Scientist: The target is a YafQ family toxin from a type II toxin-antitoxin system of Lacticaseibacillus: MSLLKLKYTHSAKKQLKKINLSSEDKDCLEKCLDSLCVGKELPKRYHDHSLSGNWINHREFHLRPNLLVIYSIDGEELILTVVAVGRHHNLLGI

The starting binder is a nanobody, numbered sequentially along its chain: EVQLVESGGGVVQPGGSLRLSCVASRITSYINMIAWYRQTPGNQRDWLATITVHGRTSYADSVKGRFTVSRDNAKNTVYLQMNSLRPEDTALYYCRDPVESYWGQGTLVTVSS

Predicted starting complex, target first:
Amino acid sequence: MSLLKLKYTHSAKKQLKKINLSSEDKDCLEKCLDSLCVGKELPKRYHDHSLSGNWINHREFHLRPNLLVIYSIDGEELILTVVAVGRHHNLLGI
Amino acid sequence: EVQLVESGGGVVQPGGSLRLSCVASRITSYINMIAWYRQTPGNQRDWLATITVHGRTSYADSVKGRFTVSRDNAKNTVYLQMNSLRPEDTALYYCRDPVESYWGQGTLVTVSS
Repeated sequence: MSLLKLKYTHSAKKQLKKINLSSEDKDCLEKCLDSLCVGKELPKRYHDHSLSGNWINHREFHLRPNLLVIYSIDGEELILTVVAVGRHHNLLGI
Repeated sequence: EVQLVESGGGVVQPGGSLRLSCVASRITSYINMIAWYRQTPGNQRDWLATITVHGRTSYADSVKGRFTVSRDNAKNTVYLQMNSLRPEDTALYYCRDPVESYWGQGTLVTVSS
């Protein structure tokens, strides 16, 4: 049972439409977000970790090696927000 | 920074009960979301339950009905009440802050026949 409400920013929604994930990647994304929404840690292969700098208080995981999902959790309002989805260089400028 | 310390582990007979504690200390005045896990040697950590800052809970099917998570905001403490314990519940038990992703050292629970 979900404990966090899942939200997407407008830009994350547009990025997802542009990427047009495969059926398998959509399933993986849903499972990852469902896990995060009950407070579970993602499997190690997703490399979920905190970001810094301009992305302070945000986290990212790798849906695929070159496909990032950036999110934040508001622990008081119980909201998980997907903020950005895209390739590493497009989101982090490397 | 948030530090988490688990306590209350020990040796208990099958069918017995045990209450674990997790102390979450933070500079802020509120208690965040806490999740409980357990781990046996050679295996990944298994998620057991999560409690929100407002006291809502979610449980893994494997422990539903036997384990209860609760919190005492006055003591800044989260509890895991474990009832009807079985030998397969023997494990190292951890609490975790899912927002900050910190882990404690764990507390050992042994259920011996």

Where does it sit?

Colleague: It covers the target's N-terminal residues M1 to L4, the helix end and loop from L36 to E41, and a strand-and-loop patch of I73, G75, E76 and L78, with R59 nearby. All three binder CDRs take part, along with framework residues Y37, W47 and W103. The structures and the changes in binding are predictions, not measurements.

Scientist: The first candidate has T52V and V53I in CDR2. How does it fare?

Colleague: It is a better predicted binder and becomes the parent. V52 rests on target L3 and L78 as threonine does, while position 53 still only grazes the target. Swapping a hydroxyl for a methyl plausibly suits those leucines, though neither edit is tested alone. Elsewhere, binder S101 gains a hydrogen bond to target R59, binder R96 loses one to the target's G39 backbone, and binder H54 leaves target L78.

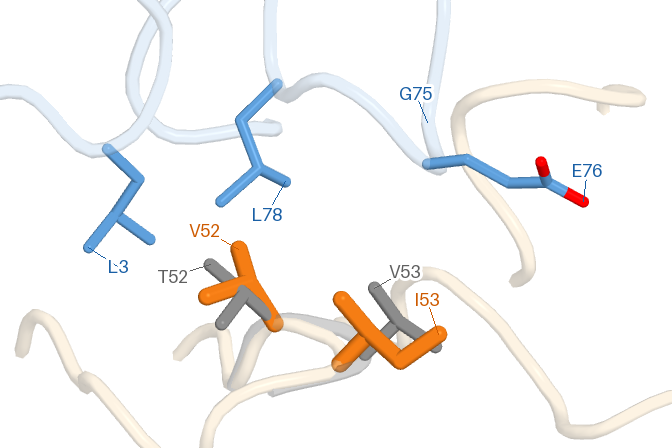
T52V and V53I by target L3, G75, E76 and L78, with old side chains gray, new ones orange and target residues blue. Here and below, any dashes link polar atoms that lie close in one sampled model; the text follows the consensus of the predictions, so the two can differ.

Scientist: What about M33Y in CDR1 with T50W in CDR2?

Colleague: Predicted binding is far weaker, and no reliable pose emerges. In the parent, M33 lies against target L4, while T50 touches target L3 and V38 and hydrogen-bonds to the V38 backbone. Large rings may not fit here, but either edit could be responsible.

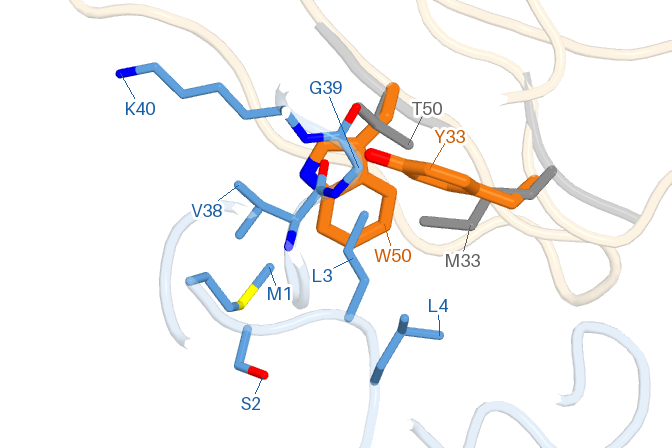
M33Y and T50W laid onto the parent's pose, near target M1 to L4 and V38 to K40.

Scientist: And N32L, in CDR1?

Colleague: Predicted binding is essentially unchanged, so the parent stays. Asparagine contacts target G75, and leucine reaches E76 as well, but the bond from binder S101 to target R59 disappears.

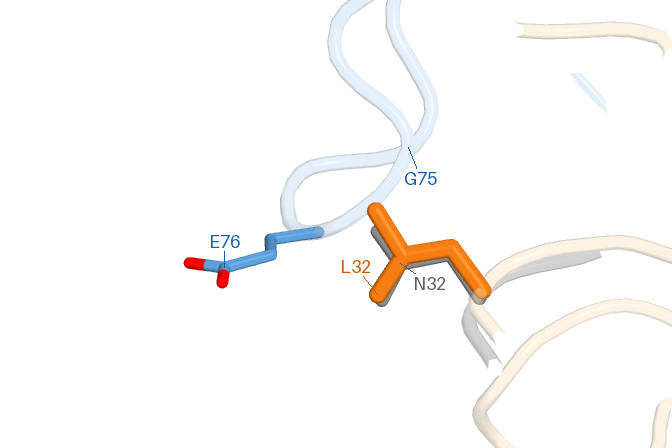
N32L beside target G75 and E76.

Scientist: Suppose CDR1 takes N32P and M33V together.

Colleague: That is a poorer predicted binder. Proline keeps the contact with target G75, but valine gives up methionine's contact with target L4 and only brushes L78. Valine may be too short, or proline may constrain the loop unhelpfully.

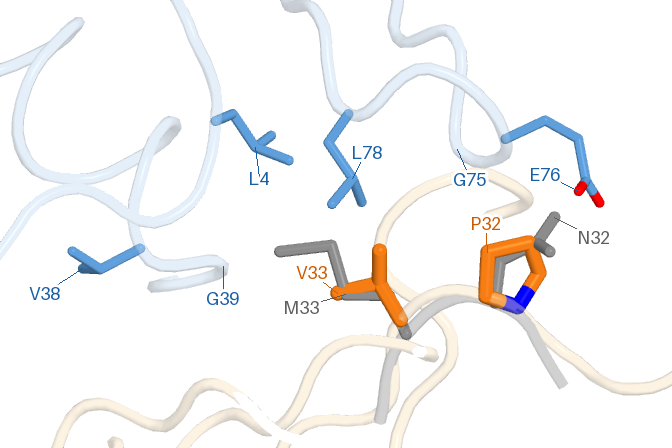
N32P and M33V among target L4, V38, G39, G75, E76 and L78.

Scientist: What does S58A do in CDR2?

Colleague: It is computed to be neutral and is not kept. Alanine sits against target L3 and V38 just as serine does, suggesting the hydroxyl is dispensable. Binder Y37 loses its packing and backbone hydrogen bond with target E41, with no clear net effect.

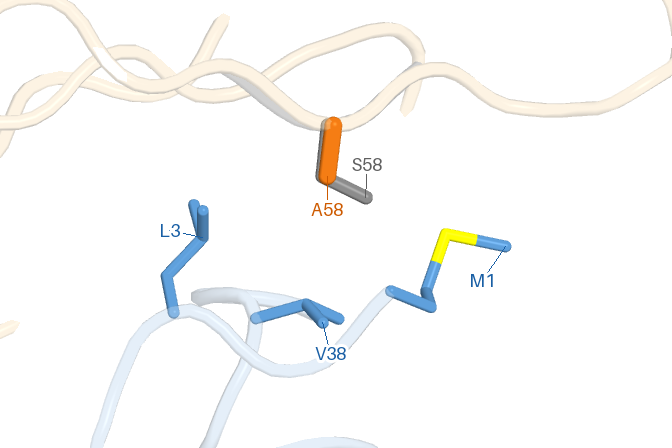
S58A next to target M1, L3 and V38.

Scientist: How about A35D in CDR1 plus R56W in CDR2?

Colleague: The pair is computed to be highly unfavorable, with no dependable placement on the target. The parent's A35 lightly touches target G39, and its R56 lies along target L3, hydrogen-bonding to that backbone. Aspartate might bury a charge, and tryptophan might disrupt arginine's bond, but I can't separate the effects.

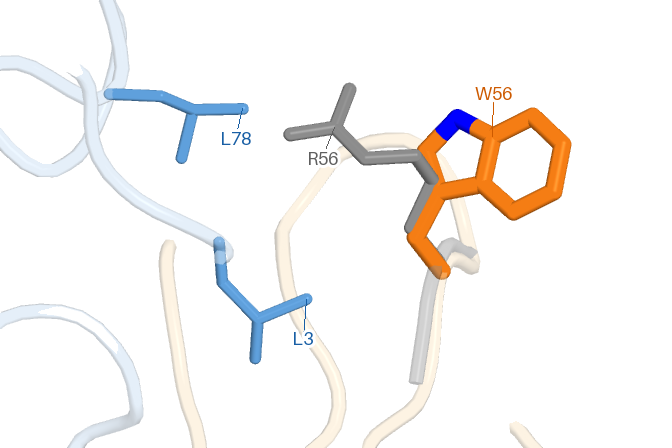
R56W laid onto the parent's pose, near target L3 and L78.

Scientist: And M33K by itself?

Colleague: By the model, this candidate is much less likely to bind, and its pose is uncertain. Lysine is long and flexible like the methionine that meets target L4, so the likely problem is its charge in nonpolar surroundings.

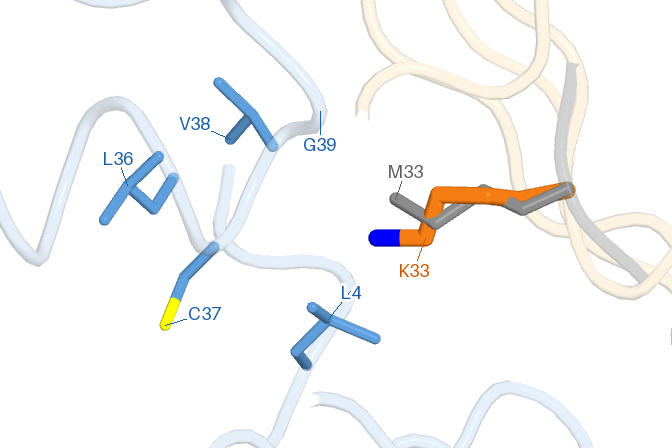
M33K laid onto the parent's pose, by target L4 and L36 to G39.

Scientist: What happens with T57I, in CDR2?

Colleague: Predicted binding holds about level, and the parent stands. Threonine skims target M1 and L3, and isoleucine skims only L3, so the added nonpolar surface seems to find little to cover. Binder S101 again loses its bond to target R59.

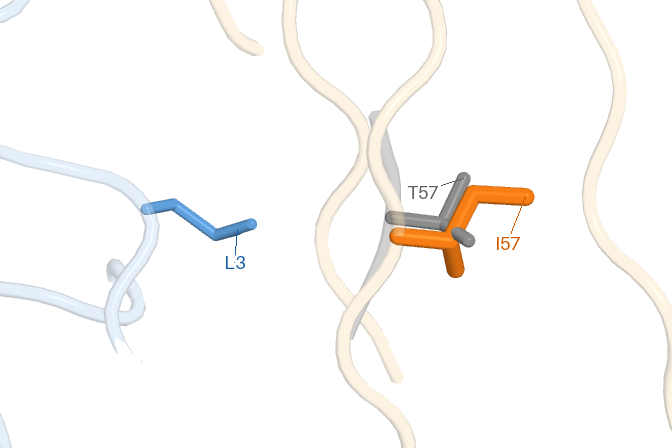
T57I near target L3.

Scientist: What if CDR1 takes N32Y?

Colleague: Predicted binding is stronger, and this becomes the parent. Tyrosine extends the contact from target G75 to E76. Binder M33 also picks up target L3 and V38, and binder V99 picks up G75. Leucine reaches E76 without a predicted gain, so the benefit may come from a flat ring lying over the exposed glycine backbone and helping its neighbors settle.

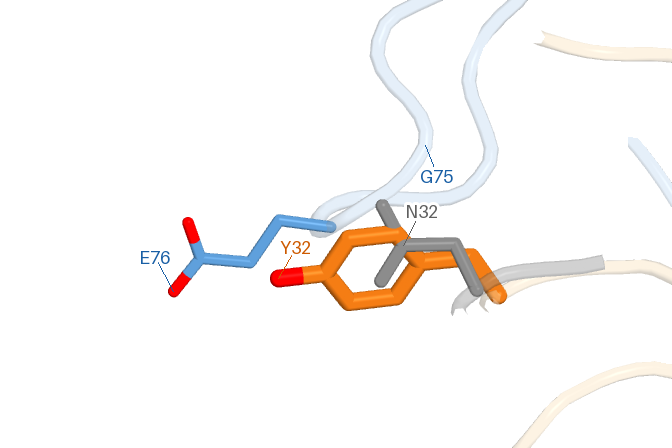
N32Y against target G75 and E76.

Scientist: How does R56L fare in CDR2?

Colleague: It makes a poorer predicted binder and is dropped. Arginine both packs along target L3 and hydrogen-bonds to its backbone, whereas leucine hardly reaches it. Although the partner is hydrophobic, this position appears to need length and a hydrogen-bond donor.

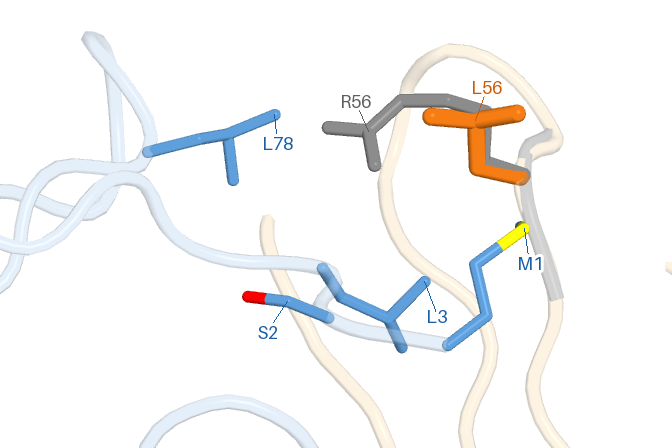
R56L near target M1, S2, L3 and L78.

Scientist: And P98A, in CDR3?

Colleague: This edit is computed to be favorable and joins the parent. Alanine contacts target G39 as proline does. Binder R96, however, regains its hydrogen bond to the G39 backbone and no longer sits close to the similarly charged target R59, while binder V99 loses target G75. Removing proline's ring may free the loop to place R96 better.

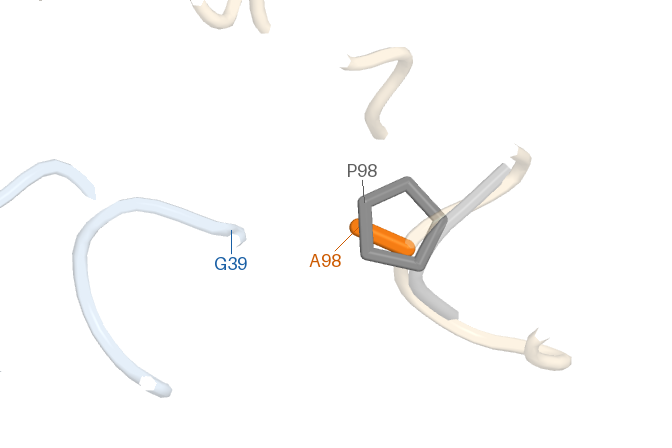
P98A beside target G39.

Scientist: What comes of Y32F?

Colleague: It is an equally good predicted binder, or nearly so, and the parent keeps tyrosine. Phenylalanine covers the same target residues, G75 and E76, which suggests the ring matters more than its hydroxyl.

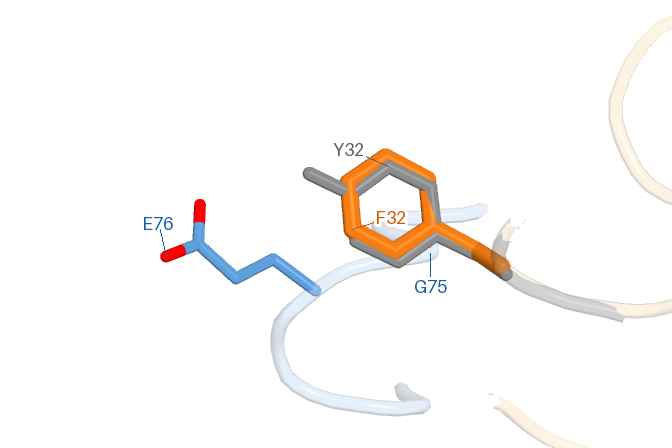
Y32F against target G75 and E76.

Scientist: Consider Y32R with V99D in CDR3.

Colleague: Predicted binding becomes much weaker. Arginine still touches target G75 and E76, but aspartate loses valine's packing on target I73, making only glancing contact there and with R59 and G75. Binder M33 also lets go of target L3, V38 and G39. Opposite charges nearby evidently don't compensate; losing the ring, the nonpolar valine or both could explain it.

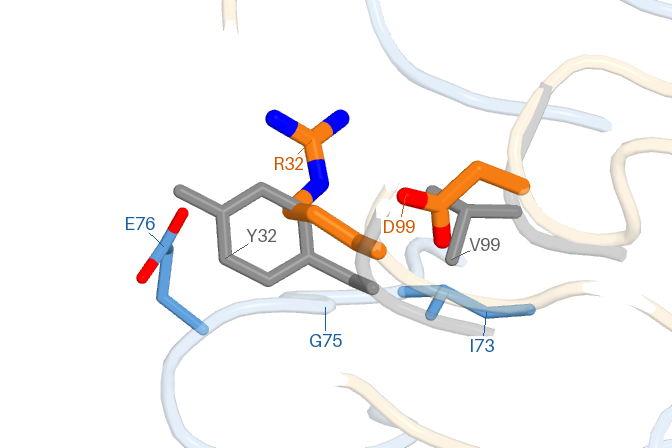
Y32R and V99D by target I73, G75 and E76.

Scientist: What about T50V together with V99Y?

Colleague: That candidate is far less likely to bind, by the model. Y99 packs against target I73 and G75 and hydrogen-bonds to the I73 backbone, and binder H54 bonds to the target's E76 backbone. But V50 keeps only target L3, losing both the packing and the hydrogen bond with V38, and binder M33 loses L3. Valine is shaped like threonine, so I suspect the missing hydroxyl, though Y99 may contribute.

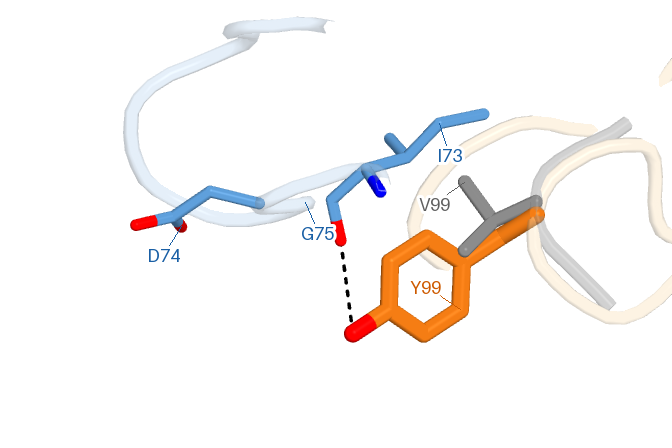
V99Y beside target I73, D74 and G75.

Scientist: And Y32F with I34V, both in CDR1?

Colleague: The pair is computed to make little difference and is set aside. The ring stays on target G75 and E76, and neither isoleucine nor valine at binder position 34 makes lasting contact with the target.

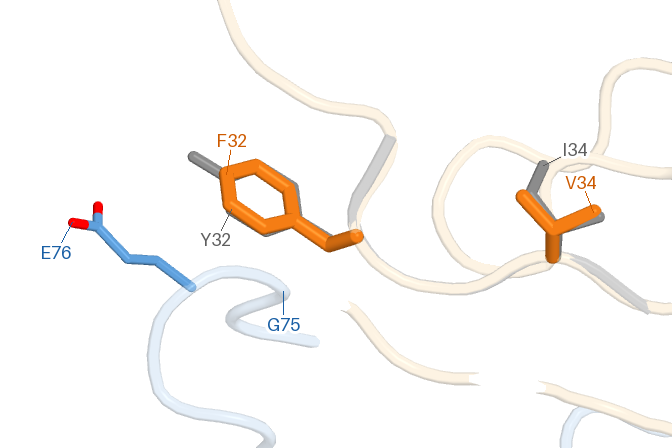
Y32F and I34V, with target G75 and E76.

Scientist: How about Y32F with T57S in CDR2?

Colleague: Predicted binding is much like the parent's, so nothing is carried forward. Phenylalanine preserves tyrosine's contacts, and serine, like threonine, just grazes target L3. Position 57 looks peripheral.

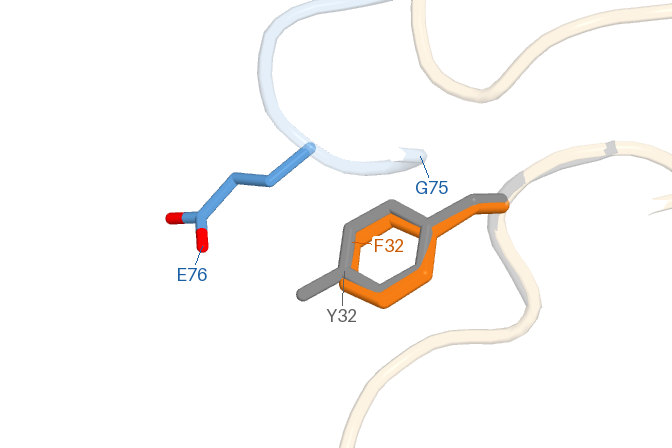
Y32F by target G75 and E76.

Scientist: What does T50I do alone?

Colleague: It gives a far poorer predicted binder. Isoleucine touches target L3 and G39 but loses V38, including the backbone hydrogen bond. Binder M33 shifts from target V38 and G39 to L78, binder S58 leaves target L3, and the binder's E100 backbone gains a bond to target R59. Every replacement tried at position 50 lacks threonine's hydroxyl, which supports its role as an anchor.

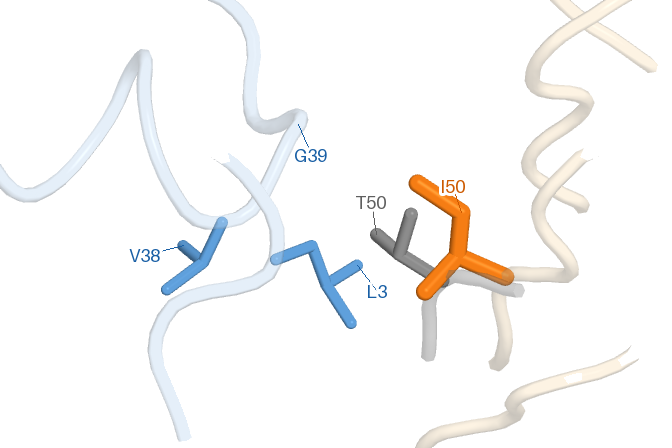
T50I among target L3, V38 and G39.

Scientist: Which design comes out best overall?

Colleague: The one carrying T52V, V53I, N32Y and P98A. It is a far better predicted binder than the start, with a confidently modelled interface: EVQLVESGGGVVQPGGSLRLSCVASRITSYIYMIAWYRQTPGNQRDWLATIVIHGRTSYADSVKGRFTVSRDNAKNTVYLQMNSLRPEDTALYYCRDAVESYWGQGTLVTVSS

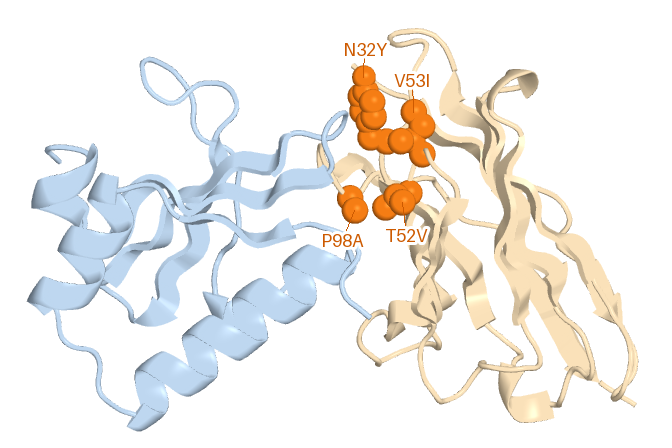
The final complex, with the target pale blue, the binder pale orange and side chains that differ from the start as orange spheres.

Scientist: So what does this target want from a binder?

Colleague: The predictions favor nonpolar packing combined with hydrogen bonds to the target's backbone. On the binder, flexible, uncharged M33 spans target L3, L4, V38 and G39, V52 meets L3 and L78, and V99 meets I73. An aromatic ring at binder position 32 suits target G75 and E76, and alanine is preferred to proline at 98. Binder T50, R56, R96 and Y37 bond to the backbone at target V38, L3, G39 and E41 respectively, while binder W47 and W103 rest on target K40 and E41.

Binder positions 34, 57 and 58 tolerate the modest changes tried. The predictions argue against putting lysine at 33, removing the hydroxyl at 50, or shortening R56 to leucine. Added bulk at 33 and 50, and aspartate at 35 or 99, are suspect too, though seen only in pairs. Above all, they favor keeping the backbone hydrogen bonds from T50 and R56, even where the neighboring target side chains are hydrophobic.